Interviewer: A lysine on a protruding loop, the lipoyl carrier in this protein family, marks our target: glycine cleavage system H protein from Autobranchia.

The target sequence is MKGEALFVPSFMVIGRIEAELLTKNGKNRSELSARPVLSLTMDNSTGGGPVAAYFYKISKYFTEKHEYVDVDGDIGTIGITDYAQDKLGEVVYVQLPDVGMEVEQDGEAGVLESVKAASEVYSPVSGTVTEANDKLADSPKLVNESCYQDGWLYKMTISKPDELEHLMKEADYEKYIETI

The starting minibinder is DEGKNVLKTMKVMRNAIEAGEEATADELIAAFEAENGVTFSEKSLAKLRRDFAKLKEIHRKYYQ

The predicted pose of the binder on its target:
């Protein structure tokens, strides 16, 4: 939290303008890639009172293999993109990593089986698996129906946050999938 | 590391099923253990056996 804050016209900032600014072409996909963070800042040295401000923190990062990591603090949530689930077809089985397994960036972490093919999942970042989505055992189609919400694959600690710097943000990923 | 070896063994299992091989889970596990000089824990063995059975069911249902 900074000792300085962006001055935000509080009467105009509330969600609605944020949504329009973040939905670059009206798709709402950009809201999934950033989180508004409300903060109060205190200035201990200059005598200014608390100031409320919104900050936007990029939360989603993407690989060329169509995996994403959605970052919330020290924890990343891993899944596949809407592009990937559409190309893969109906997912019928998932092999997820065990809790406690250590993964490396670009290391194999699991497999998705669809009616068409099997596809390996490579971890976007290094760390330790903390949770696997056990709903996918009975409902693997969640990967197709809700890839960014209920269809996540596993959660992990992020042991090397600098690895995020080499991943695509949403805008770069959208450009990338247009070229392939 | 045992987690990575579990994933590699599952890949061998998928390939065997896709090729129509008649090998059992224990045969594939033993072959992997012998070839790689490893011994799986009981937890990993249970996982491999369970997942092999699931992979066979999926292949039967969807890839016939």
């Amino acid at each position: 939290m900074k000792g300085e804050a962006l001055f935000v016209p509080s009467f105009m900032v509330i969600g609605r303008i944020e949504a329009e600014l973040l939905t670059k072409n009206g798709k709402n996909r950009s809201e999934l890639s950033a989180r508004p963070v409300l903060s109060l800042t205190m200035d201990n040295s200059t005598g200014g009172g608390p100031v409320a401000a919104y900050f936007y923190k990029i939360s989603k990062y993407f690989t060329e293999k169509h995996e994403y990591v959605d970052v919330d603090g020290d924890i990343g949530t891993i899944g596949i993109t809407d592009y990937a689930q559409d190309k893969l077809g109906e997912v019928v089985y998932v092999q997820l990593p065990d809790v406690g397994m250590e993964v490396e960036q670009d290391g194999e972490a699991g497999v998705l089986e669809s009616v068409k093919a099997a596809s390996e999942v490579y971890s976007p970042v290094s760390g330790t698996v903390t949770e696997a989505n056990d709903k996918l055992a009975d409902s693997p189609k969640l990967v197709n129906e809700s890839c960014y919400q209920d269809g996540w694959l596993y959660k992990m600690t992020i042991s090397k946050p600098d690895e995020l710097e080499h991943l695509m943000k949403e805008a770069d990923y959208e450009k990338y999938i247009e070229t392939i | 590391d045992e987690g990575k070896n579990v994933l590699k063994t599952m890949k061998v299992m998928r390939n065997a099923i896709e090729a129509g091989e008649e090998a059992t889970a224990d045969e594939l596990i033993a072959a992997f253990e012998a070839e790689n000089g490893v011994t799986f824990s009981e937890k990993s063995l249970a996982k491999l056996r369970r997942d092999f059975a699931k992979l066979k069911e999926i292949h039967r249902k969807y890839y016939q």

What kind of evidence do we have?

Designer: Every structure and binding effect here is computed, and none is measured. The starting binder has no reliably predicted placement on the target.

Interviewer: Suppose the binder carries L7->I. Does it become a poorer binder?

Designer: No, it is predicted to be about as good. Exchanging similar hydrophobic side chains in helix 1 leaves the placement uncertain, so we keep the starting design.

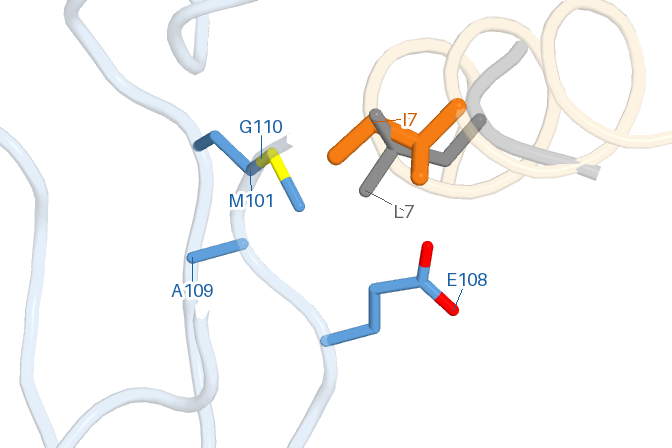
L7->I near target M101, E108 and G110, with the old side chain gray, the new one orange and target residues blue. These views use one predicted model apiece and draw its polar contacts as dashes; a bond that most other predictions lack is treated as absent in the text.

Interviewer: Does L7->H + D51->E hold on as well as before?

Designer: Yes, and better, the prediction says. A defined pose appears. Binder H7 hydrogen-bonds to target Q95 and E108 and rests against G110, while E51 in helix 3 hydrogen-bonds to target Y93. Histidine offers polar groups that leucine lacks, and glutamate reaches farther than aspartate, but either mutation could be responsible. This becomes the working design.

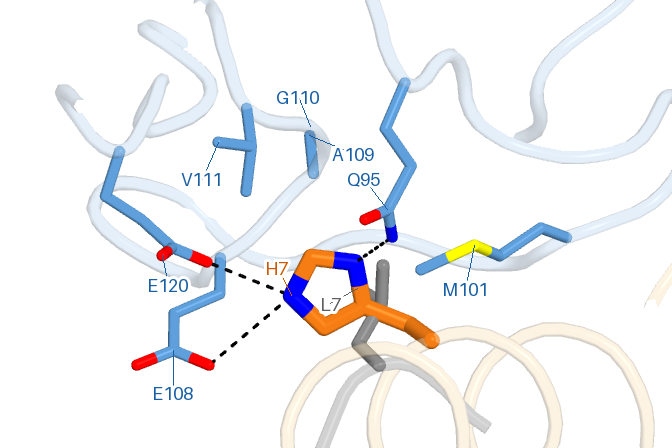
L7->H with target Q95, E108, G110 and E120.

Interviewer: Where does Y63->R land relative to the working design?

Designer: Above it in predicted binding. In the binder's tail, tyrosine touches target V115 and hydrogen-bonds to the S114 backbone. Arginine keeps that bond, adds one to the A117 backbone and forms a salt bridge with E113. Its long, positive side chain seems suited to a loop beside an acid. We keep it.

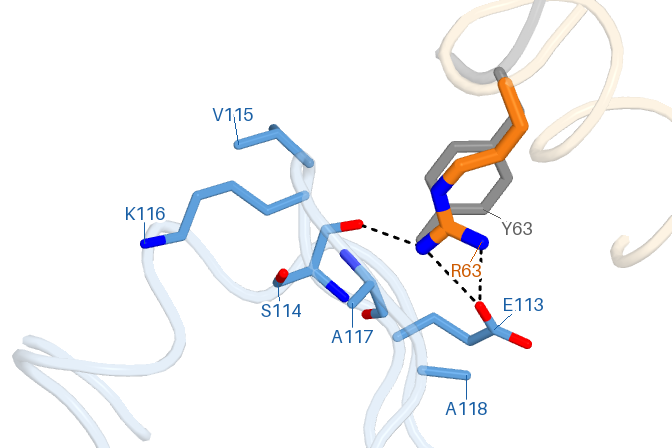
Y63->R with target E113, S114, V115 and A117.

Interviewer: K4->P + Y62->S: good idea or bad idea for binding?

Designer: Bad idea; predicted binding drops sharply and the pose becomes uncertain. Binder K4 had been lying against target M101, and Y62 against V92 and V115. Proline may disturb helix 1, and serine cannot cover those valines as a ring does. Either could explain it.

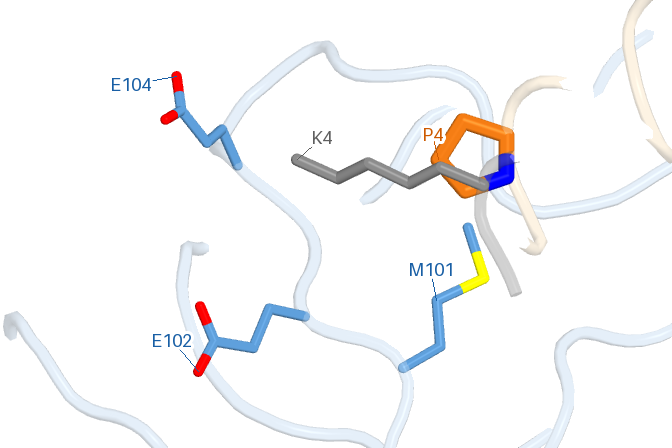
K4->P with target M101, E102 and E104.

Interviewer: With K54->G, does the binder become less sticky?

Designer: Yes, far less in the model, with no dependable pose. The lysine in helix 3 leans on target Y93. Glycine removes that contact and may also loosen the helix.

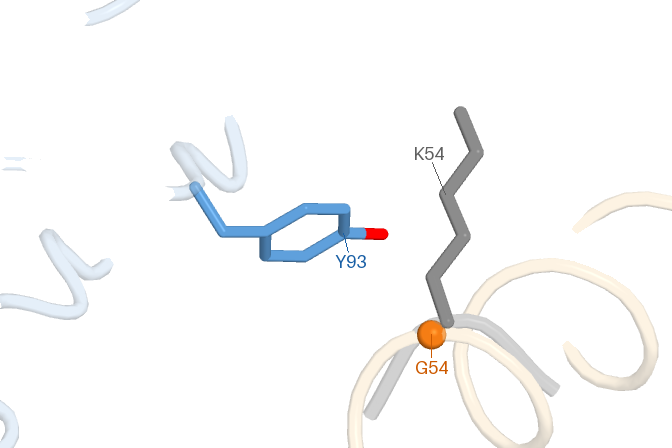
K54->G with target Y93.

Interviewer: Suppose we have K4->Y + K54->L. Is that a poorer binder?

Designer: Yes, a much poorer one is predicted. Binder Y4 still meets target M101, but L54 only grazes Y93, and binder D1 loses its bond to the E102 backbone, despite new contacts elsewhere. As with glycine, losing lysine's reach toward Y93 may matter, though Y4 could share the blame.

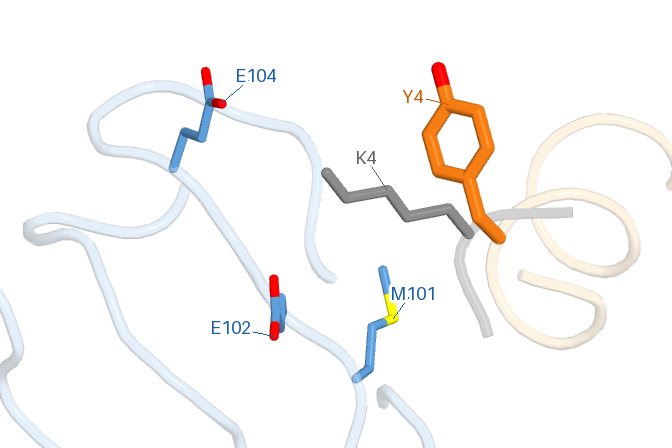
K4->Y with target M101, E102 and E104.

Interviewer: Does R63->M hold on as well as before?

Designer: No, it is expected to hold less well. Methionine touches target V115 but gives up the E113 salt bridge and both backbone bonds. Binder H59 picks up a bond to E113, apparently too little to compensate.

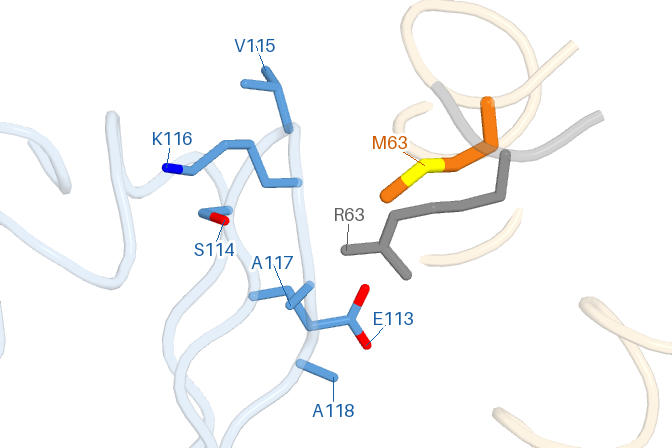
R63->M with target E113, S114, V115 and A117.

Interviewer: Where does A46->E + I58->V land?

Designer: Above the working design, by prediction, so both carry forward. Binder position 46 has no lasting target contact either way, and V58 meets target Y93 as isoleucine does. Binder L55 and H59 gain contacts with target E113, while E51 loses some packing against Y93. Helix 3 may settle differently, but neither mutation is isolated.

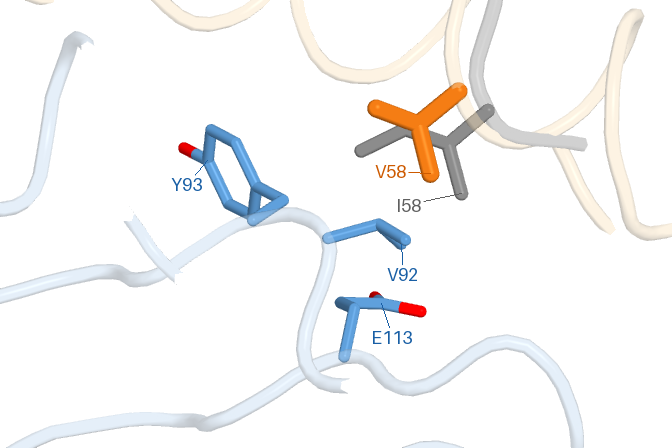
I58->V with target V92, Y93 and E113.

Interviewer: Is R14->E a good idea or a bad one?

Designer: A bad one: computed binding falls steeply and the placement becomes unreliable. From helix 1, arginine hydrogen-bonds to target Q95, lies against V111 and pairs with E113. Glutamate is shorter and would bring negative charge toward that acid.

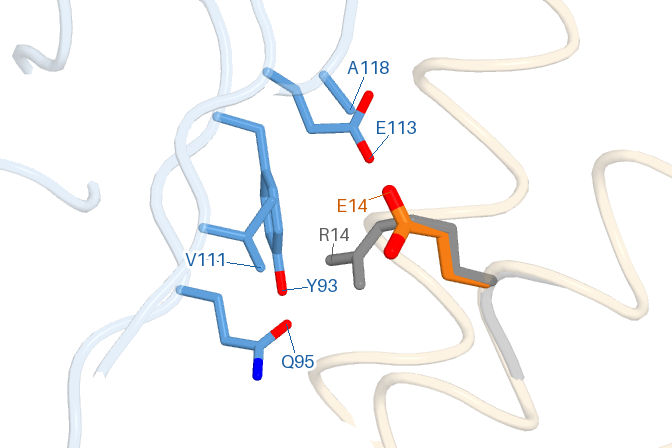
R14->E laid onto the working design's pose, with target Q95, V111 and E113.

Interviewer: Does K11->R + R63->G make it less sticky?

Designer: Yes, much less, in the prediction. Binder R11 keeps lysine's salt bridge to target E108 and adds one to E120. But G63 loses its hold on the loop, binder L55 and H59 leave target E113, and binder E18 sits near that like charge. Losing R63 is the likelier cause, though R11 is never seen alone.

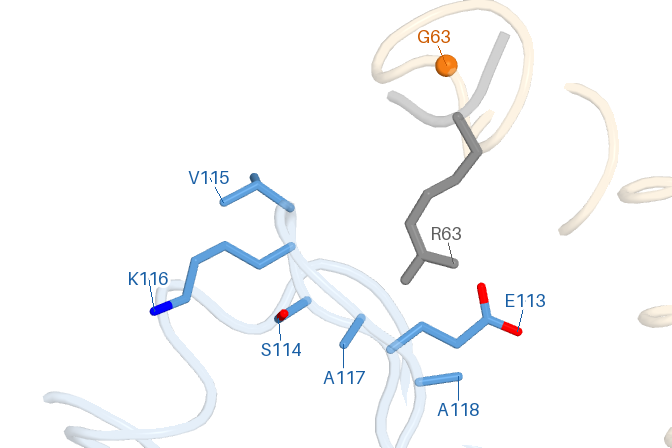
R63->G with target E113, S114 and A117.

Interviewer: Suppose R14->S + R63->P is present. A poorer binder?

Designer: Yes, predicted to be far poorer, with no settled pose. Both arginines that pair with target E113 are gone, and neither serine nor proline supplies their reach or charge.

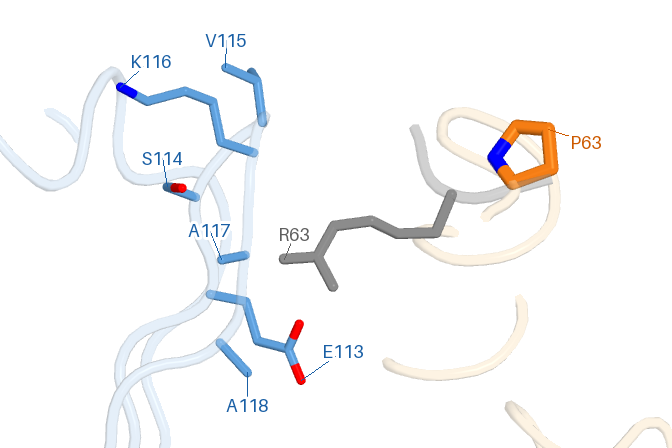
R63->P laid onto the working design's pose, with target E113, S114 and A117.

Interviewer: Does R63->Y still hold on as well?

Designer: No, its modelled grip is weaker. The original tyrosine again meets target V115 and the S114 backbone, but lacks the E113 bridge and A117 bond. This single reversal supports arginine's advantage.

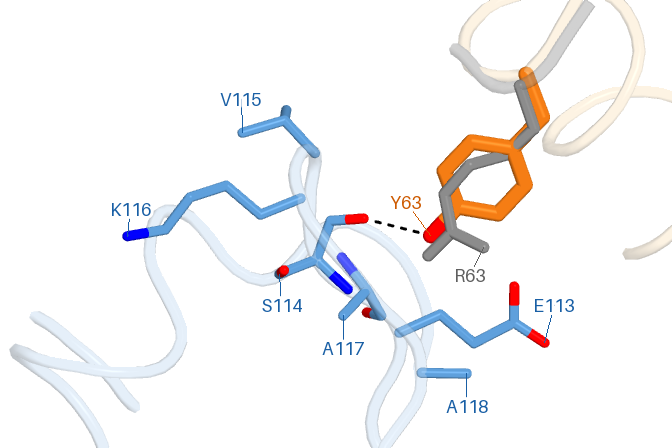
R63->Y with target E113, S114, V115 and A117.

Interviewer: Where does M10->L + R63->L land?

Designer: Far below the working design in predicted binding. Binder L10 contacts target Q95 as methionine does. L63 touches V115 without arginine's polar bonds, and binder H7 loses its bond to target E108. That fits the other replacements at 63, but L10 may add to the loss.

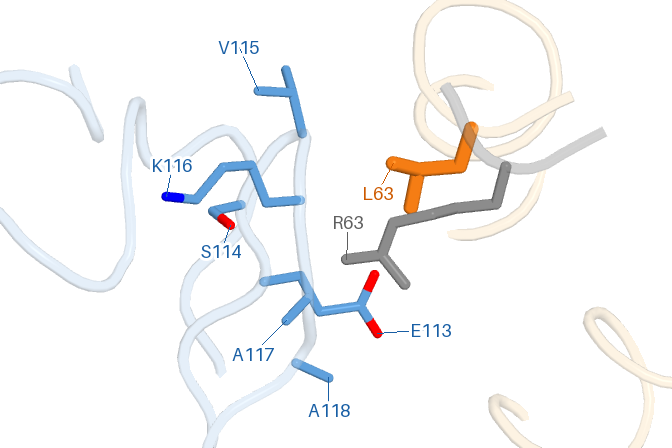
R63->L with target E113, S114, V115 and A117.

Interviewer: And A53->P, good idea or bad idea?

Designer: Good idea; predicted affinity rises greatly, and we keep it. Neither residue makes a steady target contact. Binder V58 gains contact with target E113, and R63 bonds to the V115 backbone, while H7 loses its E108 bond and L55 and H59 leave E113. Proline might bend helix 3 favorably, but the contacts do not explain so large a gain.

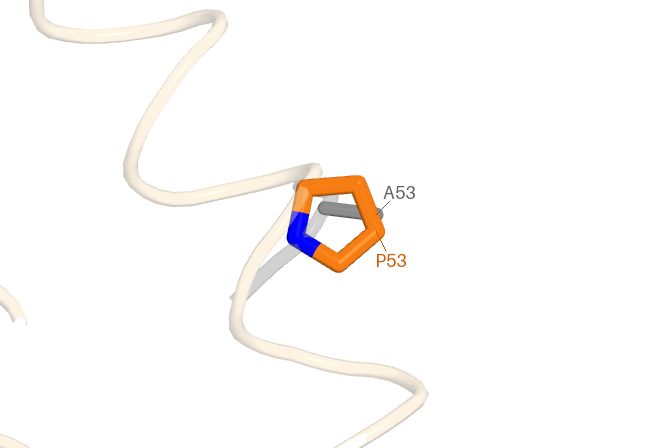
A53->P, with no target residue close enough to draw.

Interviewer: With D1->V + R14->I, does it become less sticky?

Designer: Yes, far less by computation, and the pose is again uncertain. Binder D1 had been touching target M101 and bonding to the E102 backbone. Isoleucine cannot reproduce R14's polar links to Q95 and E113. That fits the other replacements at 14, although V1 may contribute.

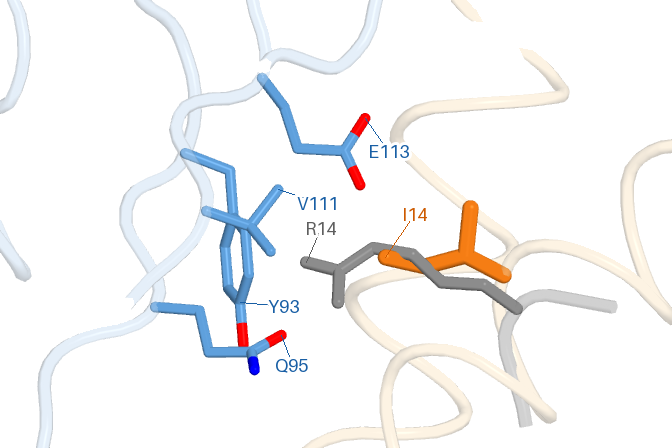
R14->I with target Y93, Q95, V111 and E113.

Interviewer: Which design comes out best overall?

Designer: The one carrying L7->H + A46->E + D51->E + A53->P + I58->V + Y63->R. It has a confidently modelled interface and is predicted to bind far better than the start.

Its sequence is DEGKNVHKTMKVMRNAIEAGEEATADELIAAFEAENGVTFSEKSLEKLRREFPKLKEVHRKYRQ

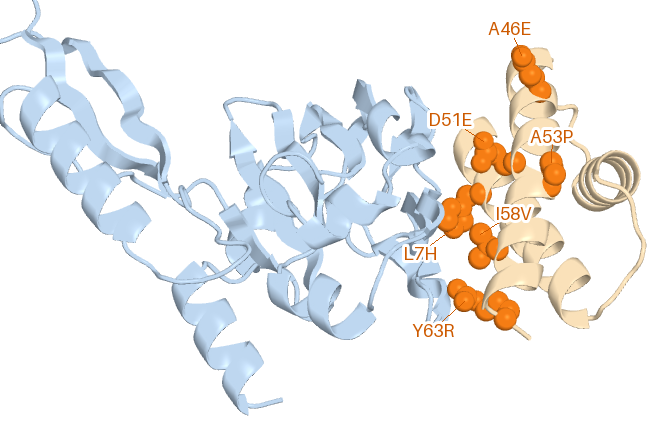
The final complex, with the target pale blue, the binder pale orange and side chains that differ from the start as orange spheres.

Interviewer: So what does this target want from a binder?

Designer: The predictions favor long, positive side chains facing its acids. Binder R14 and R63 have the clearest support: both pair with target E113, while R14 also bonds to Q95 and R63 to the backbone of S114, V115 and A117. Binder K4, K11 and K47 pair with target E104, E108 and D98, and H7 bonds to Q95 and E120, though their individual worth is untested.

Target Y93 is surrounded by binder K54, L55 and V58, with a hydrogen bond from E51, while binder Y62 covers target V92 and V115. Proline at binder position 53 is favored without touching the target. The predictions argue against glycine at 54, an acid at 14, and trading either key arginine for a small or hydrophobic side chain.